User: What are the two sequences?

Reply: The target is an AcrR family transcriptional regulator from Gemmatimonadota: MSDIKGRIIDAARALYRERGADAVTMRAVAERVGVTATALYRHFADKDAILREVMSEGSRLLGSHLFLALEAPTALDRLRATATAYLEFAVAQPQAYRTLFEAGSADEASPVLRQRDAVRRFLRDRVREGIAAGALTDGNAEEIALTIWATLHGLASLHQAGIIPAESMSERALTSLIDGVASHEHRLIA

The starting design is a 65-residue minibinder: MLKRLLKIANELDPDDEDDREYARDLFEWFEIYLKERNIEDKLDGVEREIKDEVLDRLEKVFKNQ

Predicted complex (target, then binder):
């Protein structure tokens, strides 16, 4: 059974997913949980404190979503699945995704910053696996991973800005990105 | 998946700060993955042992043990 803090976060997450960040107010959350606003303030100073917890949970959800990529049988398919899971998360949870890139020098030890570094490393390690398996062009895994990550972030950011639709981040576009670093033997020859 | 994750966990060095931080994040990601997808109900006995070993190894790394 969730404690009251967990119930508050669950309610806030539901409001956030239904109607966005502006819908997450102390009153709306209190109503959804079935408590008074006074009871809510015992656990969270304001709505920004609640939103920060929802966003931190969302960032951890990205990581857990990336674990699905490890189910793919080949190194190249794991890299493709990583890219797909990344973009699906960015489209499905745009505010949580944006929080990953919310830089704050005063908050350098924050779980969000650590999670961002872990996502970068997860992606680099998938590239290393591909190089070791002969599936990707030999090269600097960190540079290749950074290029892939920058492209994924660019697509997600352009989508969130309303510049491109979700359809522009199609599986075909991701395949072209990954094929650009795949070895000749592993490009789509089928 | 579980065997691949165990290999990742076993390659981490508890004396390396970056590896300790990564192990903590992988541990948290894995706990969420197991819970949100009801994975534990789907594991056979061998898979459950590998799952427990992954969690134990990751924890030892980030606690520097």
């Amino acid at each position: 059974m969730s404690d009251i803090k967990g119930r508050i976060i669950d309610a806030a997450r539901a409001l956030y997913r239904e109607r966005g960040a502006d819908a997450v107010t102390m009153r709306a959350v209190a109503e959804r949980v079935g408590v008074t606003a006074t009871a809510l303030y015992r656990h969270f100073a304001d709505k920004d404190a609640i939103l920060r917890e929802v966003m931190s949970e969302g960032s951890r959800l990205l990581g857990s979503h990336l674990f699905l990529a490890l189910e793919a049988p080949t190194a190249l398919d794991r890299l493709r699945a990583t890219a797909t899971a990344y973009l699906e998360f960015a489209v499905a949870q745009p505010q949580a995704y944006r929080t990953l890139f919310e830089a704050g020098s005063a908050d350098e030890a924050s779980p969000v910053l650590r999670q961002r570094d872990a996502v970068r490393r997860f992606l680099r390690d998938r590239v290393r696996e591909g190089i070791a398996a002969g599936a990707l062009t030999d090269g600097n895994a960190e540079e290749i991973a950074l290029t892939i990550w920058a492209t994924l972030h660019g697509l997600a950011s352009l989508h969130q800005a309303g510049i491109i639709p979700a359809e522009s981040m199609s599986e075909r576009a991701l395949t072209s990105l990954i094929d650009g670093v795949a070895s000749h033997e592993h490009r789509l020859i089928a | 998946m579980l065997k691949r994750l165990l290999k990742i966990a076993n390659e981490l060095d508890p004396d390396d700060e970056d590896d300790r931080e990564y192990a903590r994040d992988l541990f948290e990601w894995f706990e969420i993955y197991l819970k949100e997808r009801n994975i534990e109900d789907k594991l056979d006995g061998v898979e459950r042992e590998i799952k427990d070993e992954v969690l134990d190894r990751l924890e030892k790394v980030f606690k520097n043990q």

User: Where do they meet?

Reply: The binder's first two helices cover a mostly helical site. Target Phe67, Leu70, Ala118, Val119 and Phe122 offer hydrophobic surface, bordered by Arg60, Arg114 and Arg121. All structures and outcomes here come from computer prediction, with nothing measured in the laboratory.

User: Take the starting design as the parent. What happens if binder Leu26 goes to Pro and Trp29 to Tyr?

Reply: Predicted affinity falls sharply, and no reliable binding pose emerges. In the parent, both residues touch target Phe67, and Trp29 also reaches Arg60, Gly63, Ala118, Val119 and Phe122. Proline could disrupt helix 2, while tyrosine may fill that space less well.

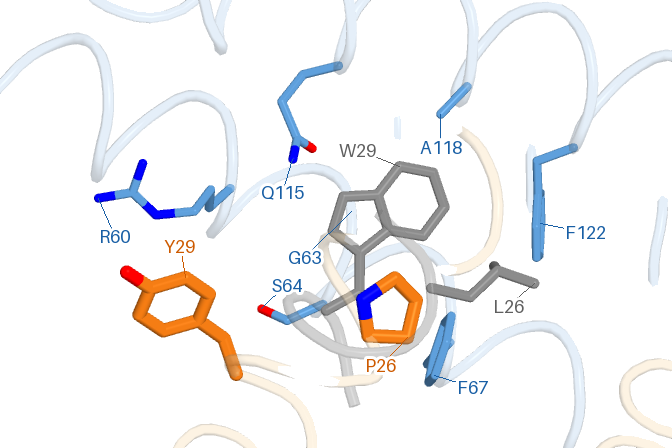
Leu26 to Pro and Trp29 to Tyr, laid onto the parent's pose near target Phe67 and Phe122, with old side chains gray, new ones orange and target residues blue. These views use one predicted model apiece and draw its polar contacts as dashes; a bond that most other predictions lack is treated as absent in the text.

User: What about Tyr22 to Phe with Arg24 to Leu?

Reply: The pair is predicted to be tolerated, leaving the parent in place. Phenylalanine keeps tyrosine's contacts with target Ala118 and Arg121, suggesting the hydroxyl is dispensable. Either residue at binder position 24 only grazes target Arg114.

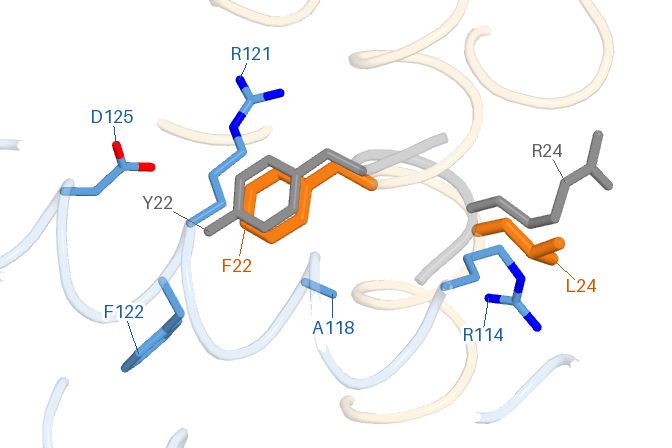
Tyr22 to Phe and Arg24 to Leu near target Arg114, Ala118 and Arg121.

User: And Glu28 to Gly with Ile32 to Thr?

Reply: This variant is predicted to bind better and becomes the parent. Thr32 keeps isoleucine's contacts with target Arg60 and Ser64 and adds Leu61. Gly28 gives up a hydrogen bond to target Gln115 and most contact with Arg60, and binder Asp25 loses its salt bridge to target Arg114. Smaller side chains may let the helix settle more comfortably, though neither mutation can be credited alone.

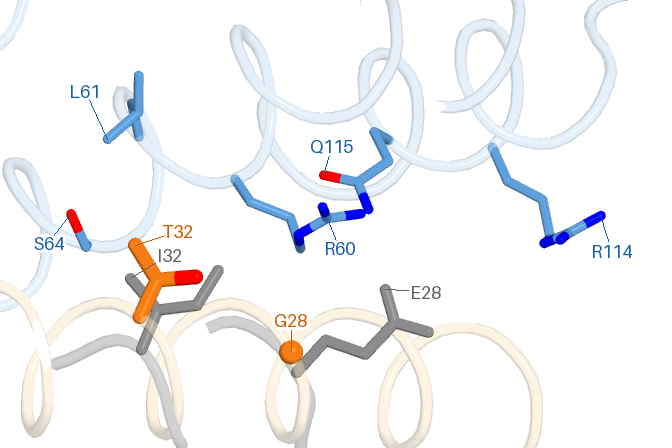
Glu28 to Gly and Ile32 to Thr near target Arg60, Leu61, Ser64 and Gln115.

User: How does Asp18 to Ile with Trp29 to Val fare?

Reply: It is predicted to be severely damaging, with no dependable pose. Asp18 only brushes target Arg121 in the parent, so the likelier cause is replacing tryptophan's broad ring with a small side chain.

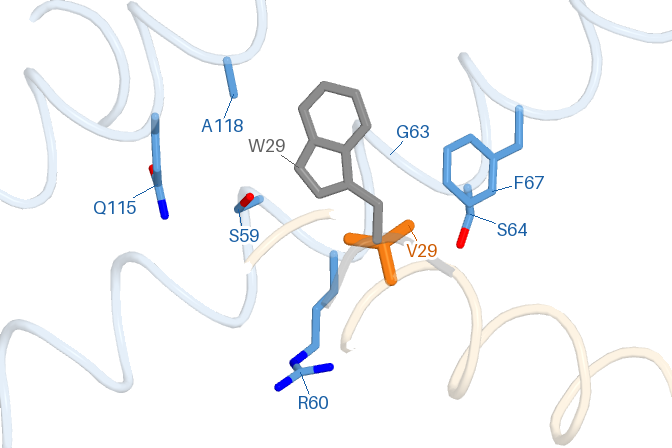
Trp29 to Val near target Gly63, Phe67 and Ala118.

User: What follows from Asp25 to Glu and Glu59 to Asp?

Reply: Predicted affinity rises, making this the new parent. Asp25 touches target Ala118, while the longer glutamate also reaches Gln115. Binder Trp29 gains contact with target Leu66 but loses its hydrogen bond to Gln115. Binder position 59, in helix 3, has no steady target contact, so Glu25 is the more plausible contributor, although it is not isolated.

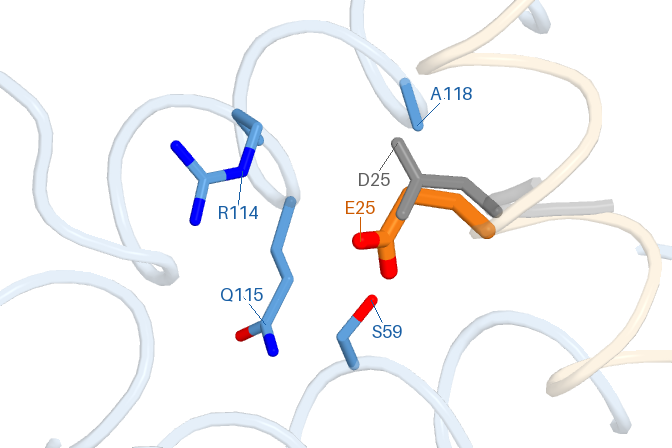
Asp25 to Glu near target Gln115 and Ala118.

User: What about Arg37 to Tyr with Val46 to Glu?

Reply: Predicted affinity holds steady, and the parent stays. Tyr37 keeps arginine's contact with target Leu68 and adds a hydrogen bond to His65, while binder Trp29 loses target Leu66. Binder position 46 lies off the interface.

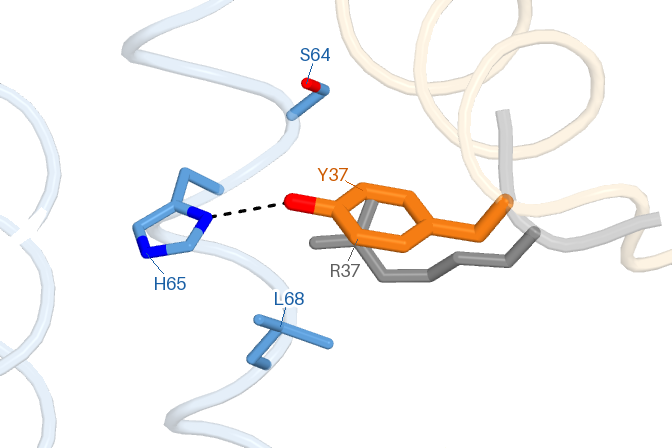
Arg37 to Tyr near target His65 and Leu68.

User: And Met1 to Trp with Thr32 to Tyr?

Reply: The variant is predicted to bind far worse. Trp1 retains methionine's contacts with target Leu70 and Glu71, though binder Arg4 stops resting against Leu70. Tyr32 keeps target Arg60 and Leu61 but trades Ser64 for Glu57. Either bulky ring could disturb the fit.

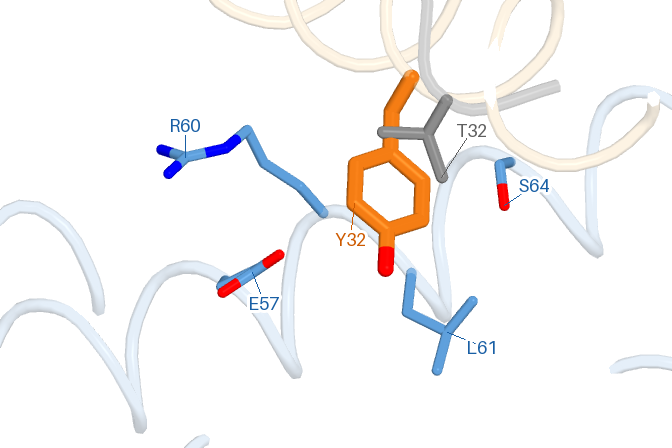
Thr32 to Tyr near target Glu57, Arg60, Leu61 and Ser64.

User: What do Arg24 to Glu and Val46 to Glu do?

Reply: They are predicted to be neutral. Neither position steadily touches the target before or after, which probably explains why the changes in charge matter little.

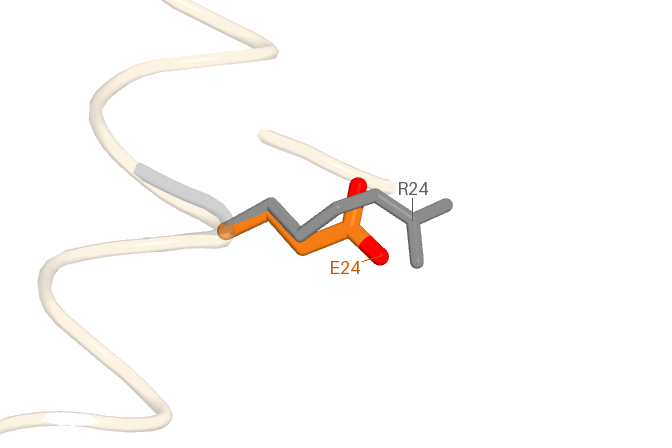
Arg24 to Glu, with no target residue close enough to draw.

User: Suppose Arg37 to Tyr comes with Val54 to Ile?

Reply: Predicted binding is essentially unchanged. Tyr37 again keeps target Leu68 and hydrogen-bonds to His65, and binder Trp29 again loses target Leu66. Binder position 54 makes no steady contact. An extra hydrogen bond at this edge seems to bring no net benefit.

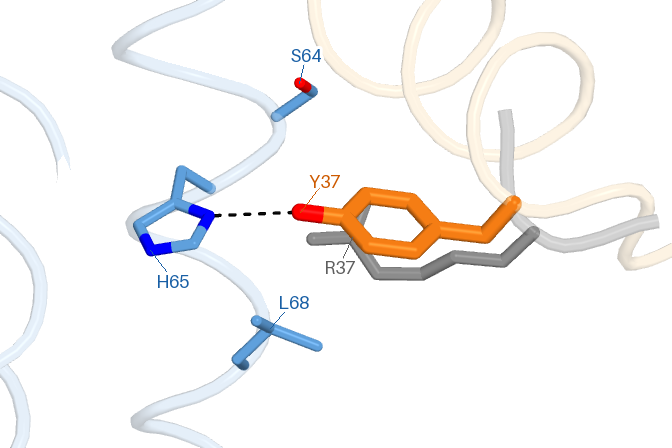
Arg37 to Tyr beside target Ser64, His65 and Leu68.

User: How about Glu36 to Gln with Leu58 to Phe?

Reply: These mutations are predicted to be tolerated, without displacing the parent. Neither original residue steadily touches the target. Gln36 just skims target Leu61, and Phe58 stays off the interface.

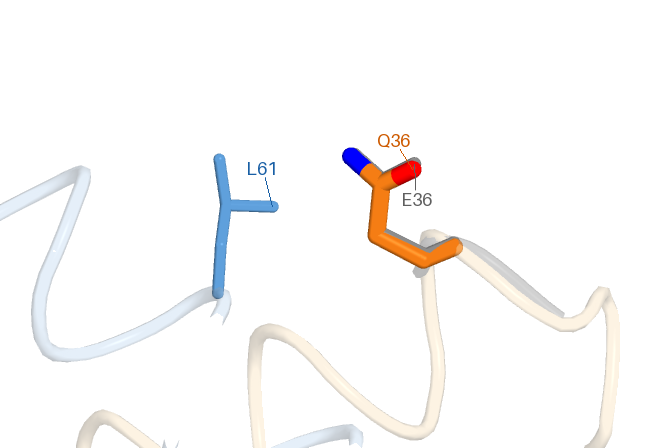
Glu36 to Gln near target Leu61.

User: And Trp29 to Ser with Arg37 to Gln?

Reply: Predicted affinity falls. Ser29 touches only target Gly63 and Phe67, losing tryptophan's wider hydrophobic contacts and its hydrogen bond to the backbone of target Ser59. Gln37 lets go of target Leu68. The missing ring probably matters most, but both losses may contribute.

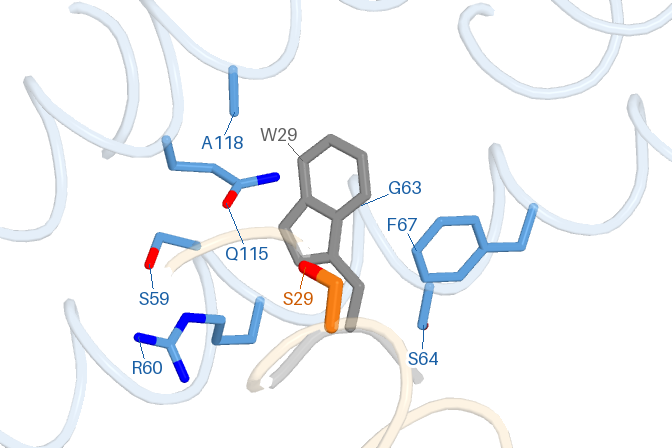
Trp29 to Ser near target Ser59, Gly63 and Phe67.

User: What if Glu25 returns to Asp and Phe30 becomes Ile?

Reply: That is predicted to be damaging. Asp25 keeps target Ala118 and hydrogen-bonds to Gln115 instead of lying against it, while binder Trp29 loses target Leu66. Ile30 still meets target Phe67. This fits a preference for glutamate's reach, though isoleucine may share the blame.

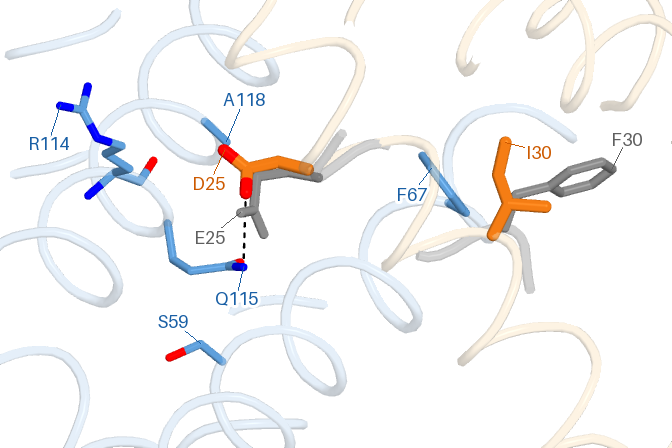
Glu25 to Asp and Phe30 to Ile near target Phe67, Gln115 and Ala118.

User: What comes of Met1 to Glu with Ile8 to Met?

Reply: The variant is predicted to bind worse. Met1 rests against target Leu70 and Glu71, whereas glutamate hardly reaches them, perhaps because its charge suits neither a hydrophobic nor an acidic neighbor. Met8 keeps isoleucine's contact with target Leu70 and adds Phe122, but its own effect is unclear.

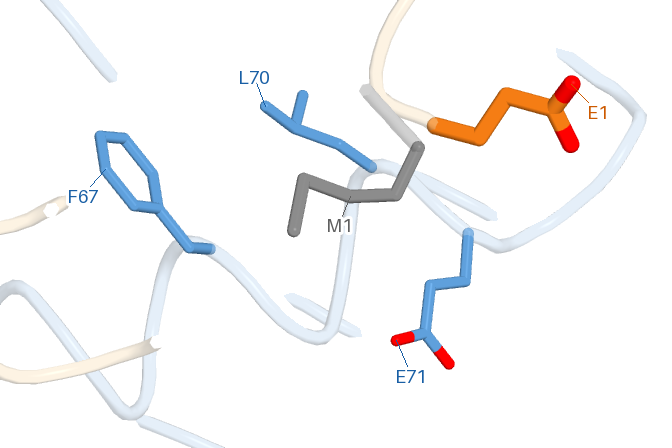
Met1 to Glu near target Leu70 and Glu71.

User: And Phe30 to Leu with Tyr33 to Leu?

Reply: Predicted affinity stays level, so the parent remains. Both leucines preserve contact with target Phe67, and Leu33 also keeps Ser64 and adds Leu68, which binder Arg37 releases. Hydrophobic side chains seem sufficient here, even without rings.

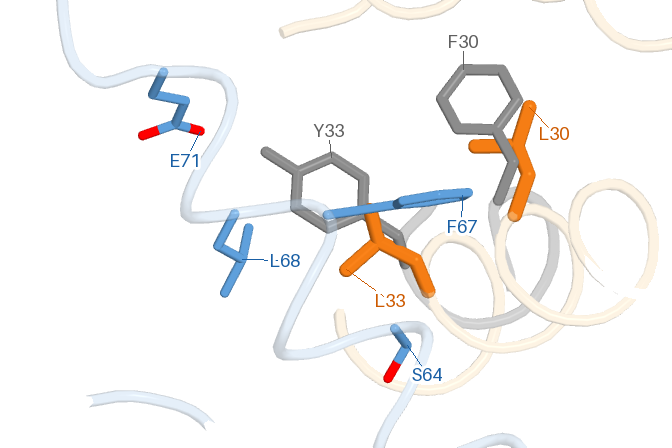
Phe30 to Leu and Tyr33 to Leu near target Ser64, Phe67 and Leu68.

User: What about Tyr22 to Arg with Glu25 to Pro?

Reply: Predicted affinity drops steeply. Arg22 leaves target Ala118 and Arg121, forming a salt bridge with Asp125 but approaching the like charges of Arg124 and Arg128. Pro25 keeps target Ala118, loses Gln115 and may distort helix 2. Binder Asp19 loses its salt bridge to target Arg121, and new ones from binder Asp18 apparently cannot compensate.

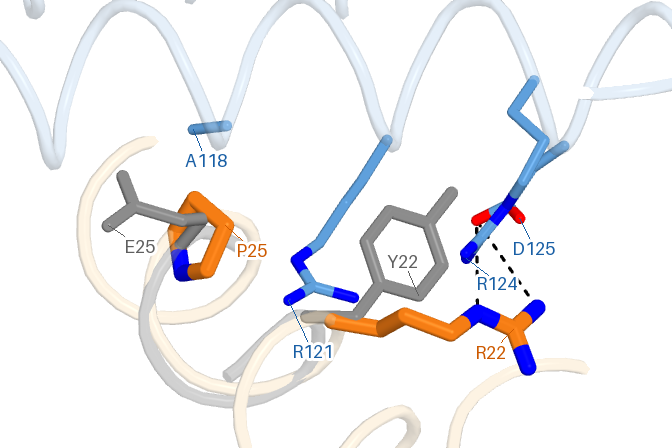
Tyr22 to Arg and Glu25 to Pro near target Ala118, Arg121, Arg124 and Asp125, with the parent laid onto the new pose.

User: How do Trp29 to Val and Arg37 to Val fare?

Reply: They are predicted to be highly damaging. Val29 retains target Arg60, Gly63 and Phe67 but loses Leu66, Ala118, Val119, Phe122 and the Ser59 hydrogen bond. Val37 loses target Leu68. Valine seems too short to span the site, though the contacts do not explain why this variant fares worse than the one with serine.

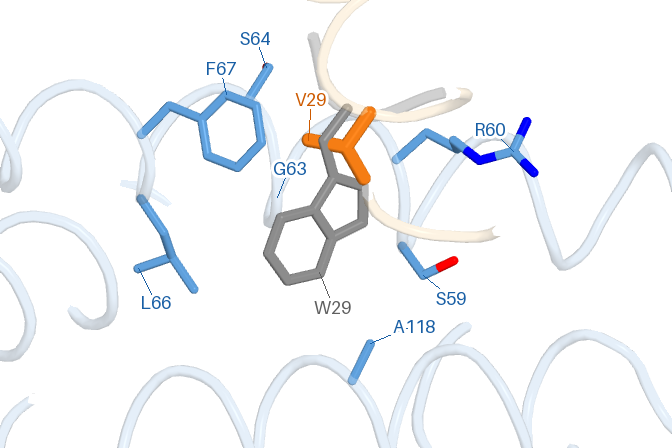
Trp29 to Val near target Arg60, Leu66, Phe67 and Ala118.

User: And Glu21 to Tyr with Phe30 to Leu?

Reply: The variant is predicted to bind about as well as the parent. Tyr21 still touches target Arg114 without glutamate's salt bridge, suggesting that bridge is dispensable. Leu30 again keeps contact with target Phe67.

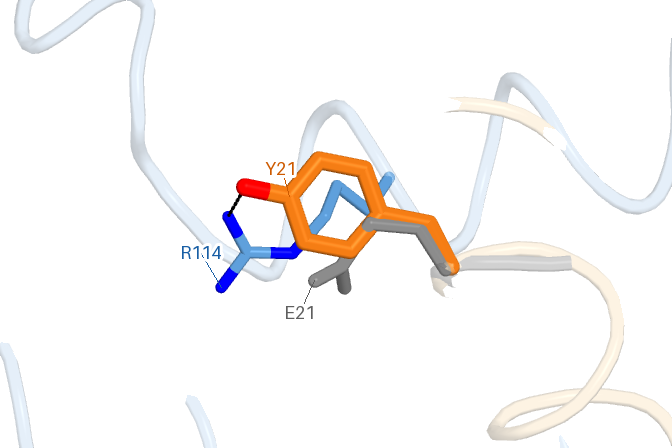
Glu21 to Tyr beside target Arg114.

User: Which design is best overall?

Reply: The parent carrying Asp25 to Glu, Glu28 to Gly, Ile32 to Thr and Glu59 to Asp is predicted to bind far better than the start, with a confidently modelled interface: MLKRLLKIANELDPDDEDDREYARELFGWFETYLKERNIEDKLDGVEREIKDEVLDRLDKVFKNQ

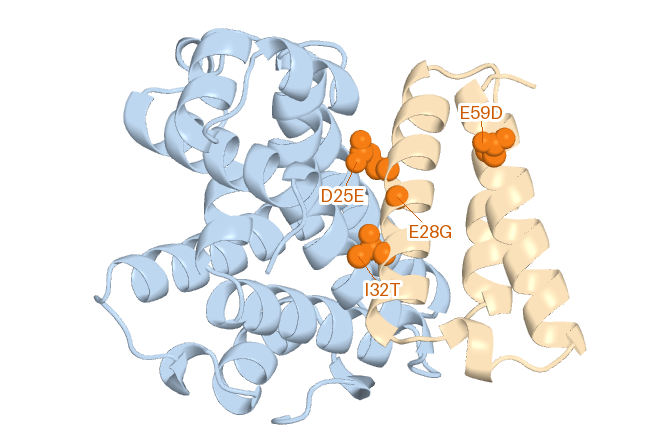
The final complex, with the target pale blue, the binder pale orange and side chains that differ from the start as orange spheres.

User: So what does this target want from a binder?

Reply: The predictions favor tryptophan at binder position 29, spanning target Gly63, Leu66, Phe67, Ala118, Val119 and Phe122. Every variant replacing it fares worse, though each carries another mutation. Around it, binder Leu5, Leu26, Phe30 and Tyr33 cover target Phe67, with leucine acceptable at 30 and 33, while binder Met1, Arg4, Leu5 and Ile8 meet target Leu70.

They also favor an aromatic ring at binder position 22, glutamate at 25, and small residues at 28 and 32 together. Binder positions 21 and 24 are permissive, and 37 accepts arginine or tyrosine. On the evidence of paired mutations, they disfavor proline within helix 2, arginine at 22, glutamate at 1, and bulky rings at 1 and 32 together.